# Fitting a nanobody to the helices and loops of GemA

How do you cover a greasy patch that is bordered by arginines and exposed backbone? That was the problem at this site on GemA, a regulatory protein from Neisseriaceae. Nonpolar side chains there offered packing, while the polar groups beside them needed water or hydrogen-bond partners. All structures and binding outcomes below came from computer prediction, with nothing measured.

Target, possibly one domain of the protein: MFEPQEDMAGQVKKIRALWLELHRLGAVRNPSELALAKFVKRMTGVDYQGWLDVDNASKVIEHLKKWVLRVVGTV

Starting nanobody: EVQLVESGGGLVQAGGSLGLSCSASGLTISDNNMGWYRQAPGKQREFVARIWYDGGITYADTVKGRFTISRDNAKNTVYLQMNSLKPEDTAVYYCSSIDRYHNVYWGQGTLVTVSS

Predicted complex (target, then binder):
Amino acid sequence: MFEPQEDMAGQVKKIRALWLELHRLGAVRNPSELALAKFVKRMTGVDYQGWLDVDNASKVIEHLKKWVLRVVGTV
Amino acid sequence: EVQLVESGGGLVQAGGSLGLSCSASGLTISDNNMGWYRQAPGKQREFVARIWYDGGITYADTVKGRFTISRDNAKNTVYLQMNSLKPEDTAVYYCSSIDRYHNVYWGQGTLVTVSS
Repeated sequence: MFEPQEDMAGQVKKIRALWLELHRLGAVRNPSELALAKFVKRMTGVDYQGWLDVDNASKVIEHLKKWVLRVVGTV
Repeated sequence: EVQLVESGGGLVQAGGSLGLSCSASGLTISDNNMGWYRQAPGKQREFVARIWYDGGITYADTVKGRFTISRDNAKNTVYLQMNSLKPEDTAVYYCSSIDRYHNVYWGQGTLVTVSS
């Protein structure tokens, strides 16, 4: 049975929100779309976060969530 | 094993100055994004300053113009010079490192108390 795909616009929006949160937390230097695209390319090989498929978007989301937890959850 | 050891905390009068140090071992500070965070009693830890691996610097808005982050790569040590201190700056100050894999390491903290 094929699993339902997540909303691609929702995944990209989540990625952008996490990137901005990491910037606010002092973990990400440059909050721009270009800087995010460079990170996404390094992580997935895809040149732009808007072109991520469901699987790659999920990997990016999980990485960013874990990064946020490492920064905020350390007291 | 990575260790970050802060020192230089203490009691200081409002308007005064204090310098903090963070001695690192188990990592090379020039290969890492080094920084300072602080946590006041009953509050969440907040970002203060970062010196990026390439030497670039970012400050939180609340400390710009008053605090200066720097490093000495030969001594593997990061510094935070705090000027024009306010009672609101009272907190435990933590040294942090973020490596290229986004692992985060913390020191034990050093207490800064700013009295009015």

Numbering is sequential along each chain and follows no antibody scheme. Mutated residues always belong to the binder, and the residues they touch belong to the target. A script chose the mutations and applied them to the baseline, the best design so far.

## Round 1: D54W and H102L

D54 in CDR2 formed a salt bridge with target R29. H102 in CDR3 packed against F39, H63 and W67, and hydrogen-bonded to H63 and, through backbone, to R70. Predicted affinity was far lower, with no reliable pose. Losing polar interactions in two loops at once may have been responsible.

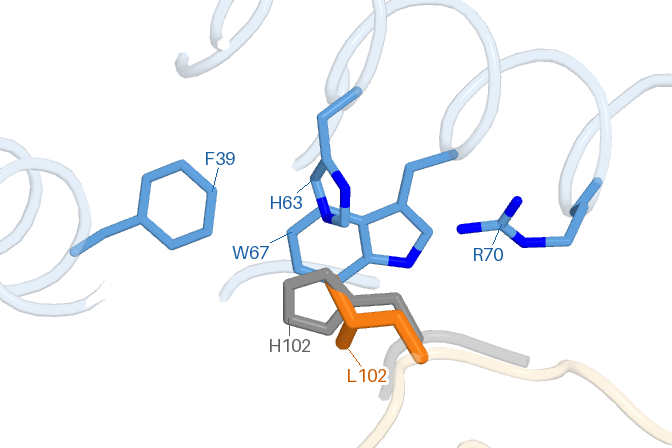
H102L overlaid on the baseline pose near F39, H63, W67 and R70, with old side chains gray, new ones orange and target residues blue. These views use one predicted model apiece and draw its polar contacts as dashes; the discussion ignores those that don't recur across predictions.

## Round 2: D54N and I98L

This pair neutralized the partner of R29 and moved the branch of CDR3's I98, which rested on A27. The variant was inferior by the score and could not be placed confidently. Both changes roughly preserved size, suggesting that charge or precise shape mattered.

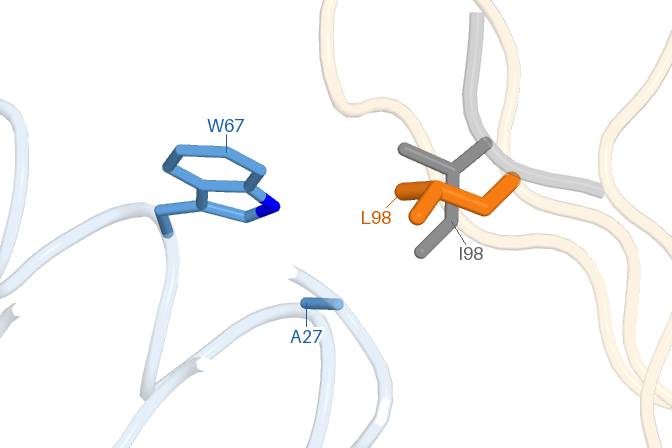
I98L beside target A27 and W67.

## Round 3: D54T and I98R

Threonine replaced the acid facing R29, and arginine the hydrocarbon against A27. Predicted affinity fell steeply, and the pose was uncertain. The added positive charge probably suited an arginine-bearing site poorly.

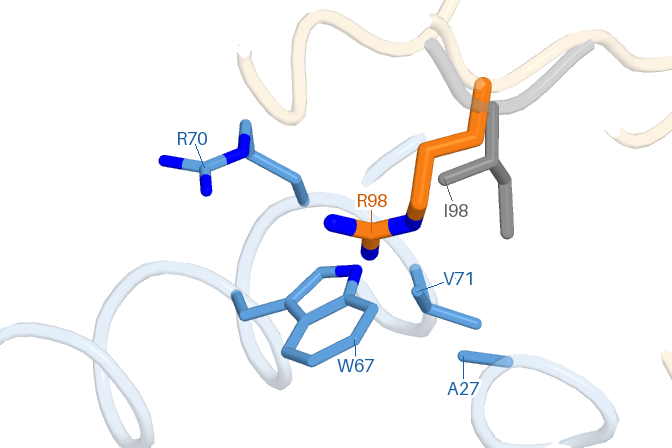
I98R overlaid on the baseline pose, with target A27, W67, R70 and V71.

## Round 4: D54R and T58N

D54 was paired with R29, which T58, also in CDR2, only grazed. The result was inferior by the score, with no dependable placement. Repulsion between binder R54 and target R29 was a plausible cause.

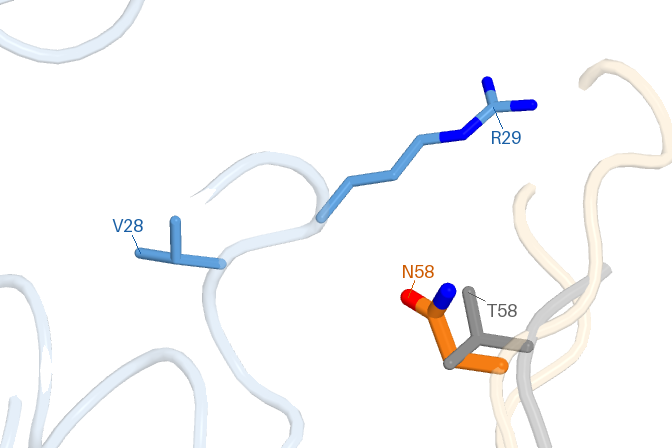
T58N near target V28 and R29.

## Round 5: W52F and I98E

CDR2's W52 lay across A27, V28 and R29, and I98 shared A27. Predicted affinity was much lower, and no convincing complex emerged. A smaller ring and a carboxylate may have left that loop poorly covered.

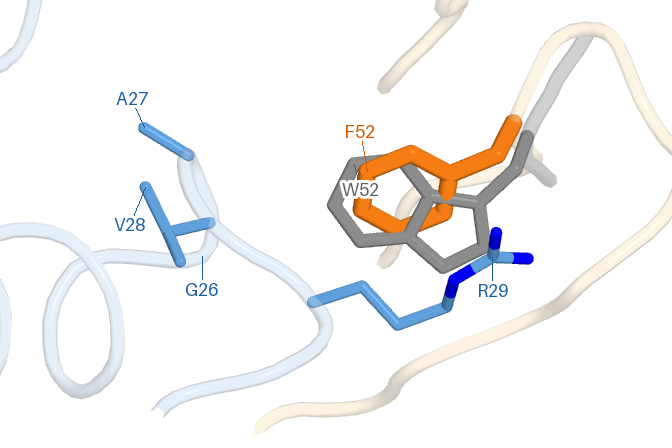
W52F along target G26, A27, V28 and R29.

## Round 6: G56S and I98R

G56 in CDR2 brushed R29, while I98 packed on A27. This design was far inferior by the score and lacked a trustworthy pose. Both arginine variants at 98 had now fared badly, hinting that charge was unwelcome there.

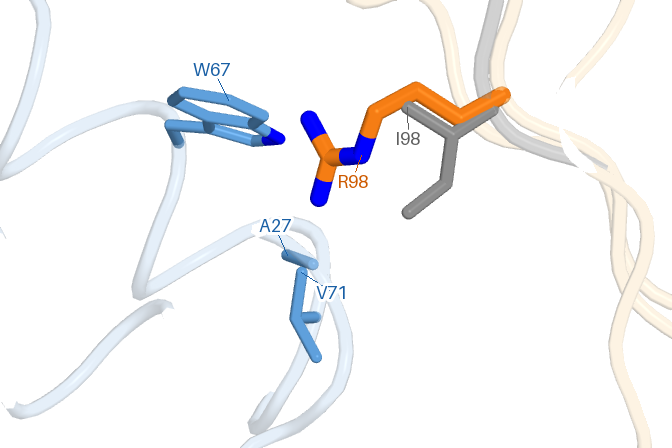
I98R overlaid on the baseline pose, with target A27, W67 and V71.

## Round 7: R50S and Y101R

R50 in CDR2 hydrogen-bonded to the backbone of G26, and Y101 in CDR3 skimmed H63 and R70. Predicted affinity was lower, with the placement unresolved. Serine was probably too short for that bond, and the new arginine may have repelled target R70.

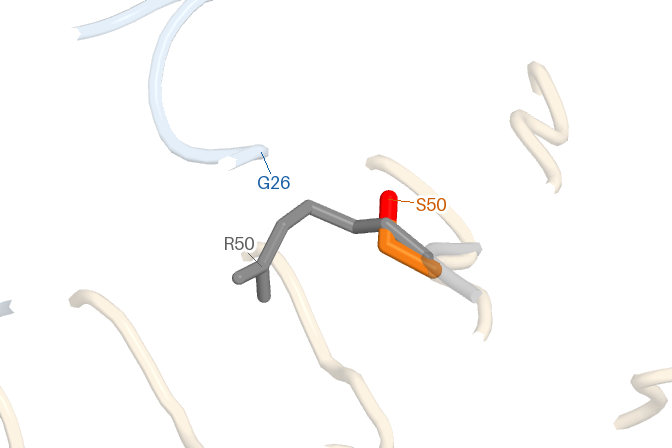
R50S overlaid on the baseline pose beside target G26.

## Round 8: W52D and T58P

W52 covered A27 through R29, whereas T58 hardly reached R29. The variant proved inferior by the score, and its pose was unreliable. Lost aromatic surface or a proline-distorted strand could explain this.

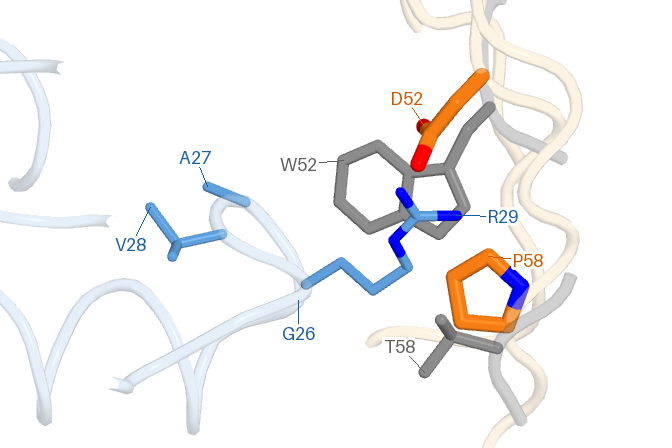
W52D and T58P near target G26 through R29.

## Round 9: Y101D and N103D

Both CDR3 residues sat at the fringe, Y101 near H63 and R70, and N103 near R70. Predicted affinity was essentially unchanged, so the baseline stayed. The aspartates made the same faint contacts, and nearby negative charge apparently gained little without a salt bridge to R70.

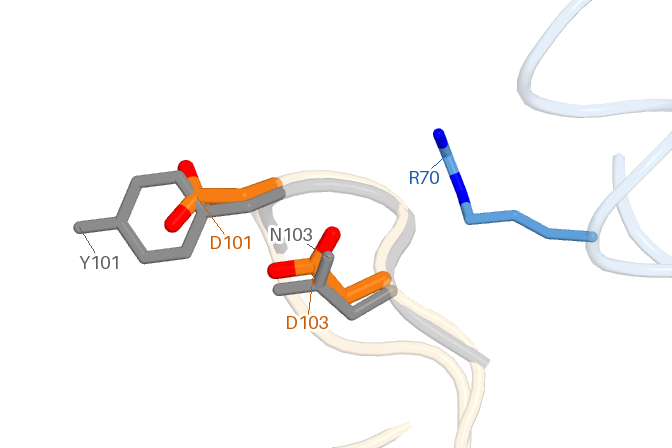
Y101D and N103D near target R70.

## Round 10: D54E and I98M

These mutations lengthened the acid paired with R29 and unbranched the side chain on A27. Predicted affinity was higher, and this became the baseline.

M98 kept A27 and also reached W67, while framework W106 gained a hydrogen bond to the backbone of target R70. E54 retained the charge but only brushed R29. Methionine's flexible reach seemed the likelier benefit, although neither mutation was tested alone.

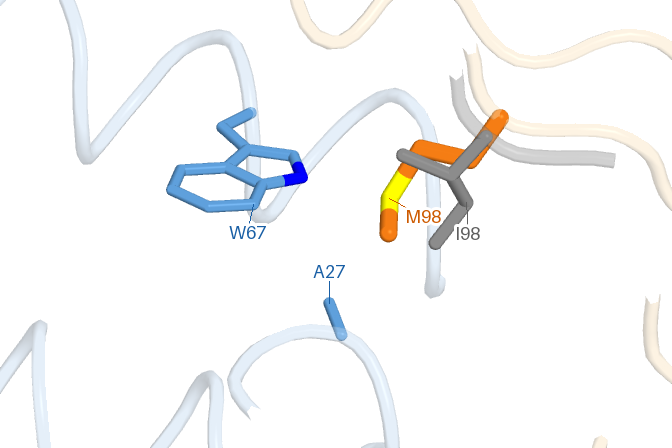
I98M with target A27 and W67.

## Round 11: T58D and V104L

T58 lay at the edge of R29, and CDR3's V104 packed against R70. The design was far inferior by the score, with no credible pose. Leucine may have crowded the helix, or aspartate may have suited position 58 poorly.

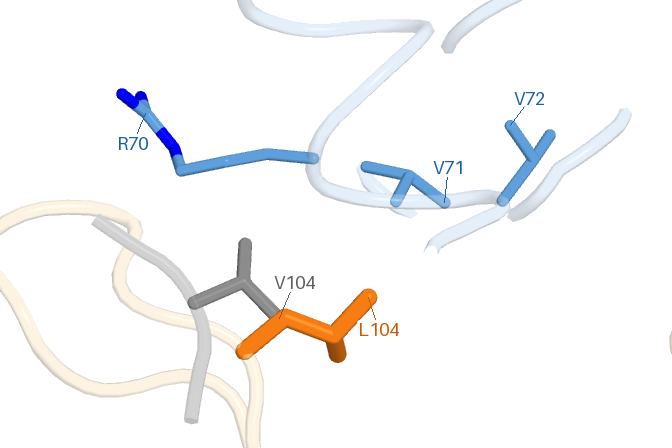
V104L near target R70, V71 and V72.

## Round 12: R50F and Y101H

R50 held the backbone of G26, and Y101 lightly touched H63 and R70. The score rated the variant about level, and the baseline was retained. However, the binder adopted a different pose, with F50 against L69 and H101 making no consistent contact. The tie therefore said little about tolerance in the original orientation.

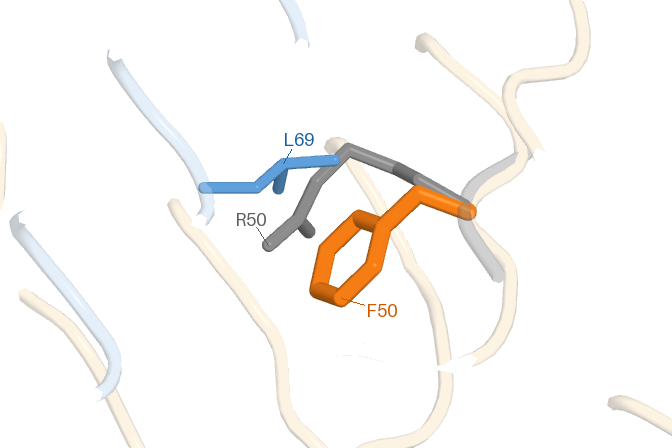
R50F near target L69, with the old binder overlaid on the new pose.

## Round 13: T58V and H102N

T58 grazed R29, while H102 engaged F39, H63, W67 and R70. Predicted affinity came out lower. N102 kept W67 and the backbone bond to R70 but lost F39 and H63. V58 had no lasting contact, and binder W52 left A27. The small amide probably could not bridge the helices as the histidine ring had.

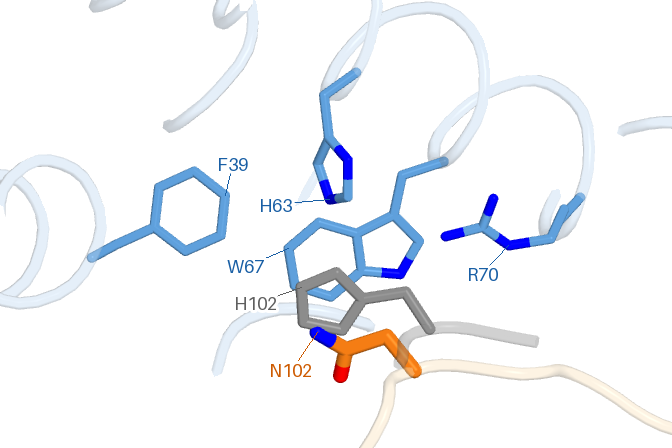
H102N among target F39, H63, W67 and R70.

## Round 14: W52V and V104E

W52 packed along the target's V28 and R29 loop, and V104 against R70. Predicted affinity dropped sharply, leaving no well-defined complex. Any attraction between glutamate and R70 apparently failed to offset the lost nonpolar surface.

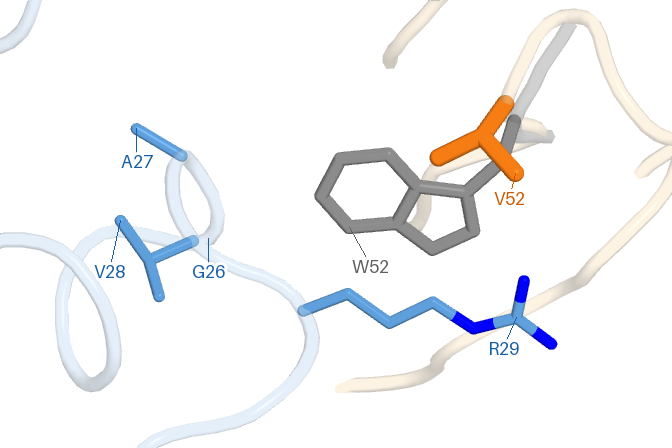
W52V overlaid on the baseline pose, with target G26 through R29.

## Round 15: G56P and T58R

Both G56 and T58 made only glancing contact with R29. The variant was superior by the score and became the baseline, keeping E54 and M98.

P56 packed on R29, and R58 packed on H23 and hydrogen-bonded to its backbone, although binder W52 lost A27. Proline may have stiffened the CDR2 turn while arginine reached a new part of the target, but their contributions were not separated.

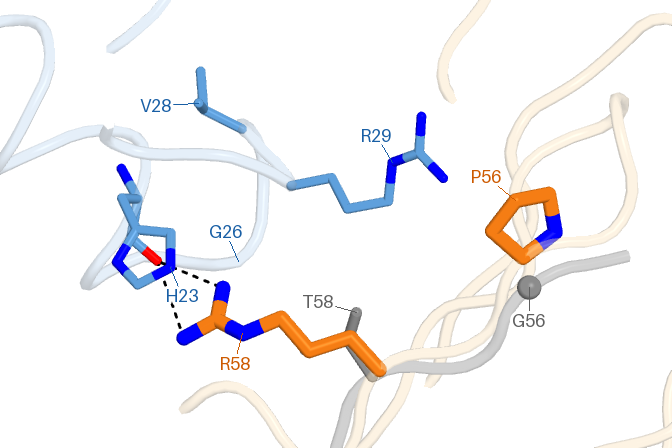
T58R and G56P with target H23, G26, V28 and R29.

## Round 16: W52F and N103R

W52 now rested on V28 and R29, and N103 hardly met R70. Predicted affinity was lower. F52 kept both contacts and added A27, and R103 remained peripheral, but framework R45 and Y94 lost target V75. The local contacts did not explain the decline, though repulsion from R70 was possible.

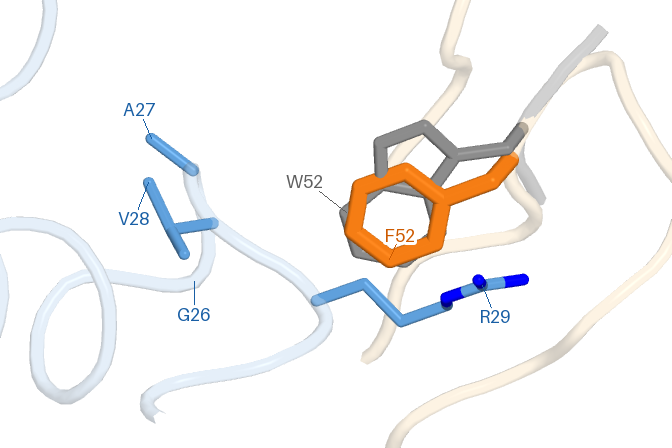
W52F beside target G26 through R29.

## Round 17: P56I and R58E

P56 packed on R29, and R58 gripped H23. This pair was far inferior by the score. Both new residues packed on R29, leaving H23 behind. Binder W52 regained A27 and E54 formed a salt bridge with R29, but R45 and Y94 lost V75, and H102 lost its packing on H63. Crowding around R29 seemingly could not replace the broader footprint.

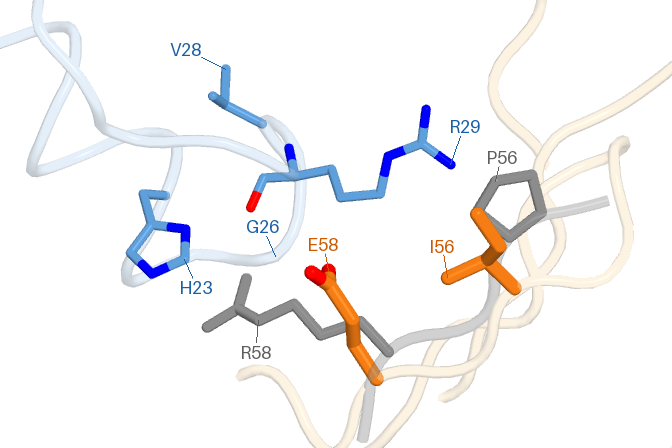
R58E and P56I with target H23, G26, V28 and R29.

## Round 18: R58K and H102N

R58 bonded to the backbone of H23, while H102 engaged H63, W67 and R70. Predicted affinity was lower than the baseline's. K58 preserved the H23 contacts and added a hydrogen bond, while binder W52 gained G26 and E54 bridged to R29. N102 lost H63, as in round 13, making it the likelier liability.

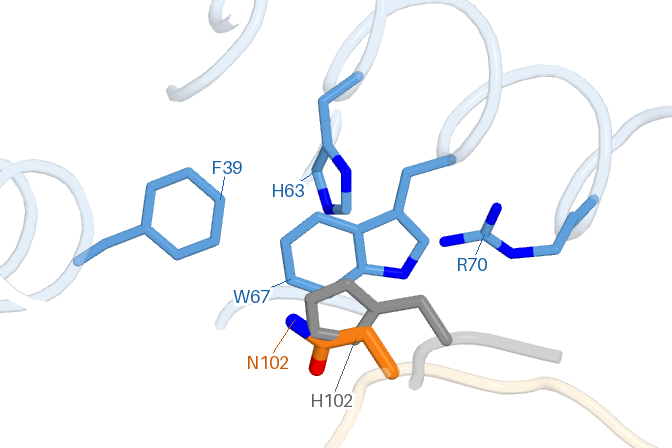
H102N with target F39, H63, W67 and R70.

## Round 19: R58N and N103S

R58 reached H23, whereas N103 only skirted R70. The design was far inferior by the score. N58 merely brushed V28 and R29, S103 stayed marginal, and binder H102 stopped packing on H63. W52 regained A27 and E54 bridged to R29, yet this evidently did not compensate. Asparagine was probably too short to reach H23.

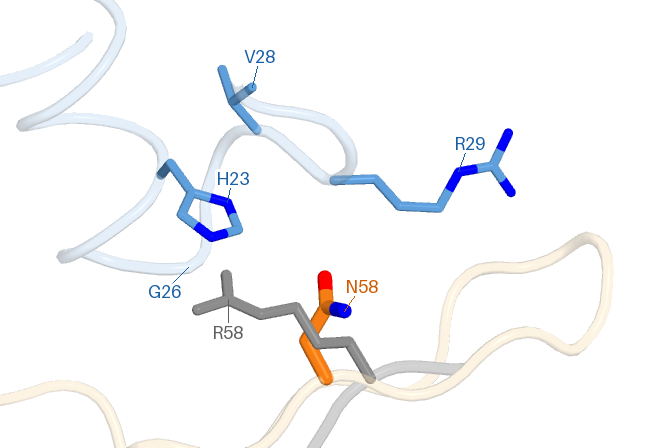
R58N near target H23, G26, V28 and R29.

## What this target wants from a binder

The best design came from round 15 and carried D54E, G56P, T58R and I98M. Its predicted affinity was far higher than the start's, with moderate confidence in the modelled interface.

Final sequence: EVQLVESGGGLVQAGGSLGLSCSASGLTISDNNMGWYRQAPGKQREFVARIWYEGPIRYADTVKGRFTISRDNAKNTVYLQMNSLKPEDTAVYYCSSMDRYHNVYWGQGTLVTVSS

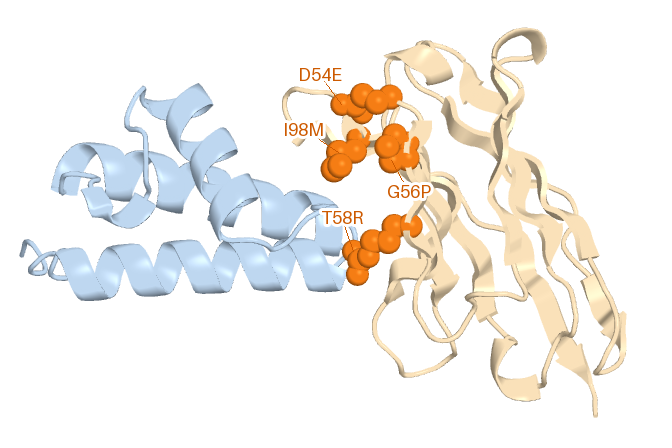
The final complex, with the target pale blue, the binder pale orange and mutated side chains as orange spheres.

In CDR3, the predictions favored histidine at 102 to span target H63 and W67, flexible nonpolar methionine at 98 for A27 and W67, and compact valine at 104 against R70. In CDR2, they favored tryptophan at 52 and proline at 56 against R29, plus long basic side chains at 50 and 58 to reach the backbone of G26 and H23. An acid at 54 was preferred, although its salt bridge did not ensure a better result.

The unmutated framework carried the rest: Y37, F47 and W106 covered target L25, G26 and V71, while R45 and Y94 met V75.

Since mutations came in pairs, these preferences remain inferences. The predictions argued against charge at 98, shrinking 52 or 102, and giving up target H23 or H63 for extra contact with R29.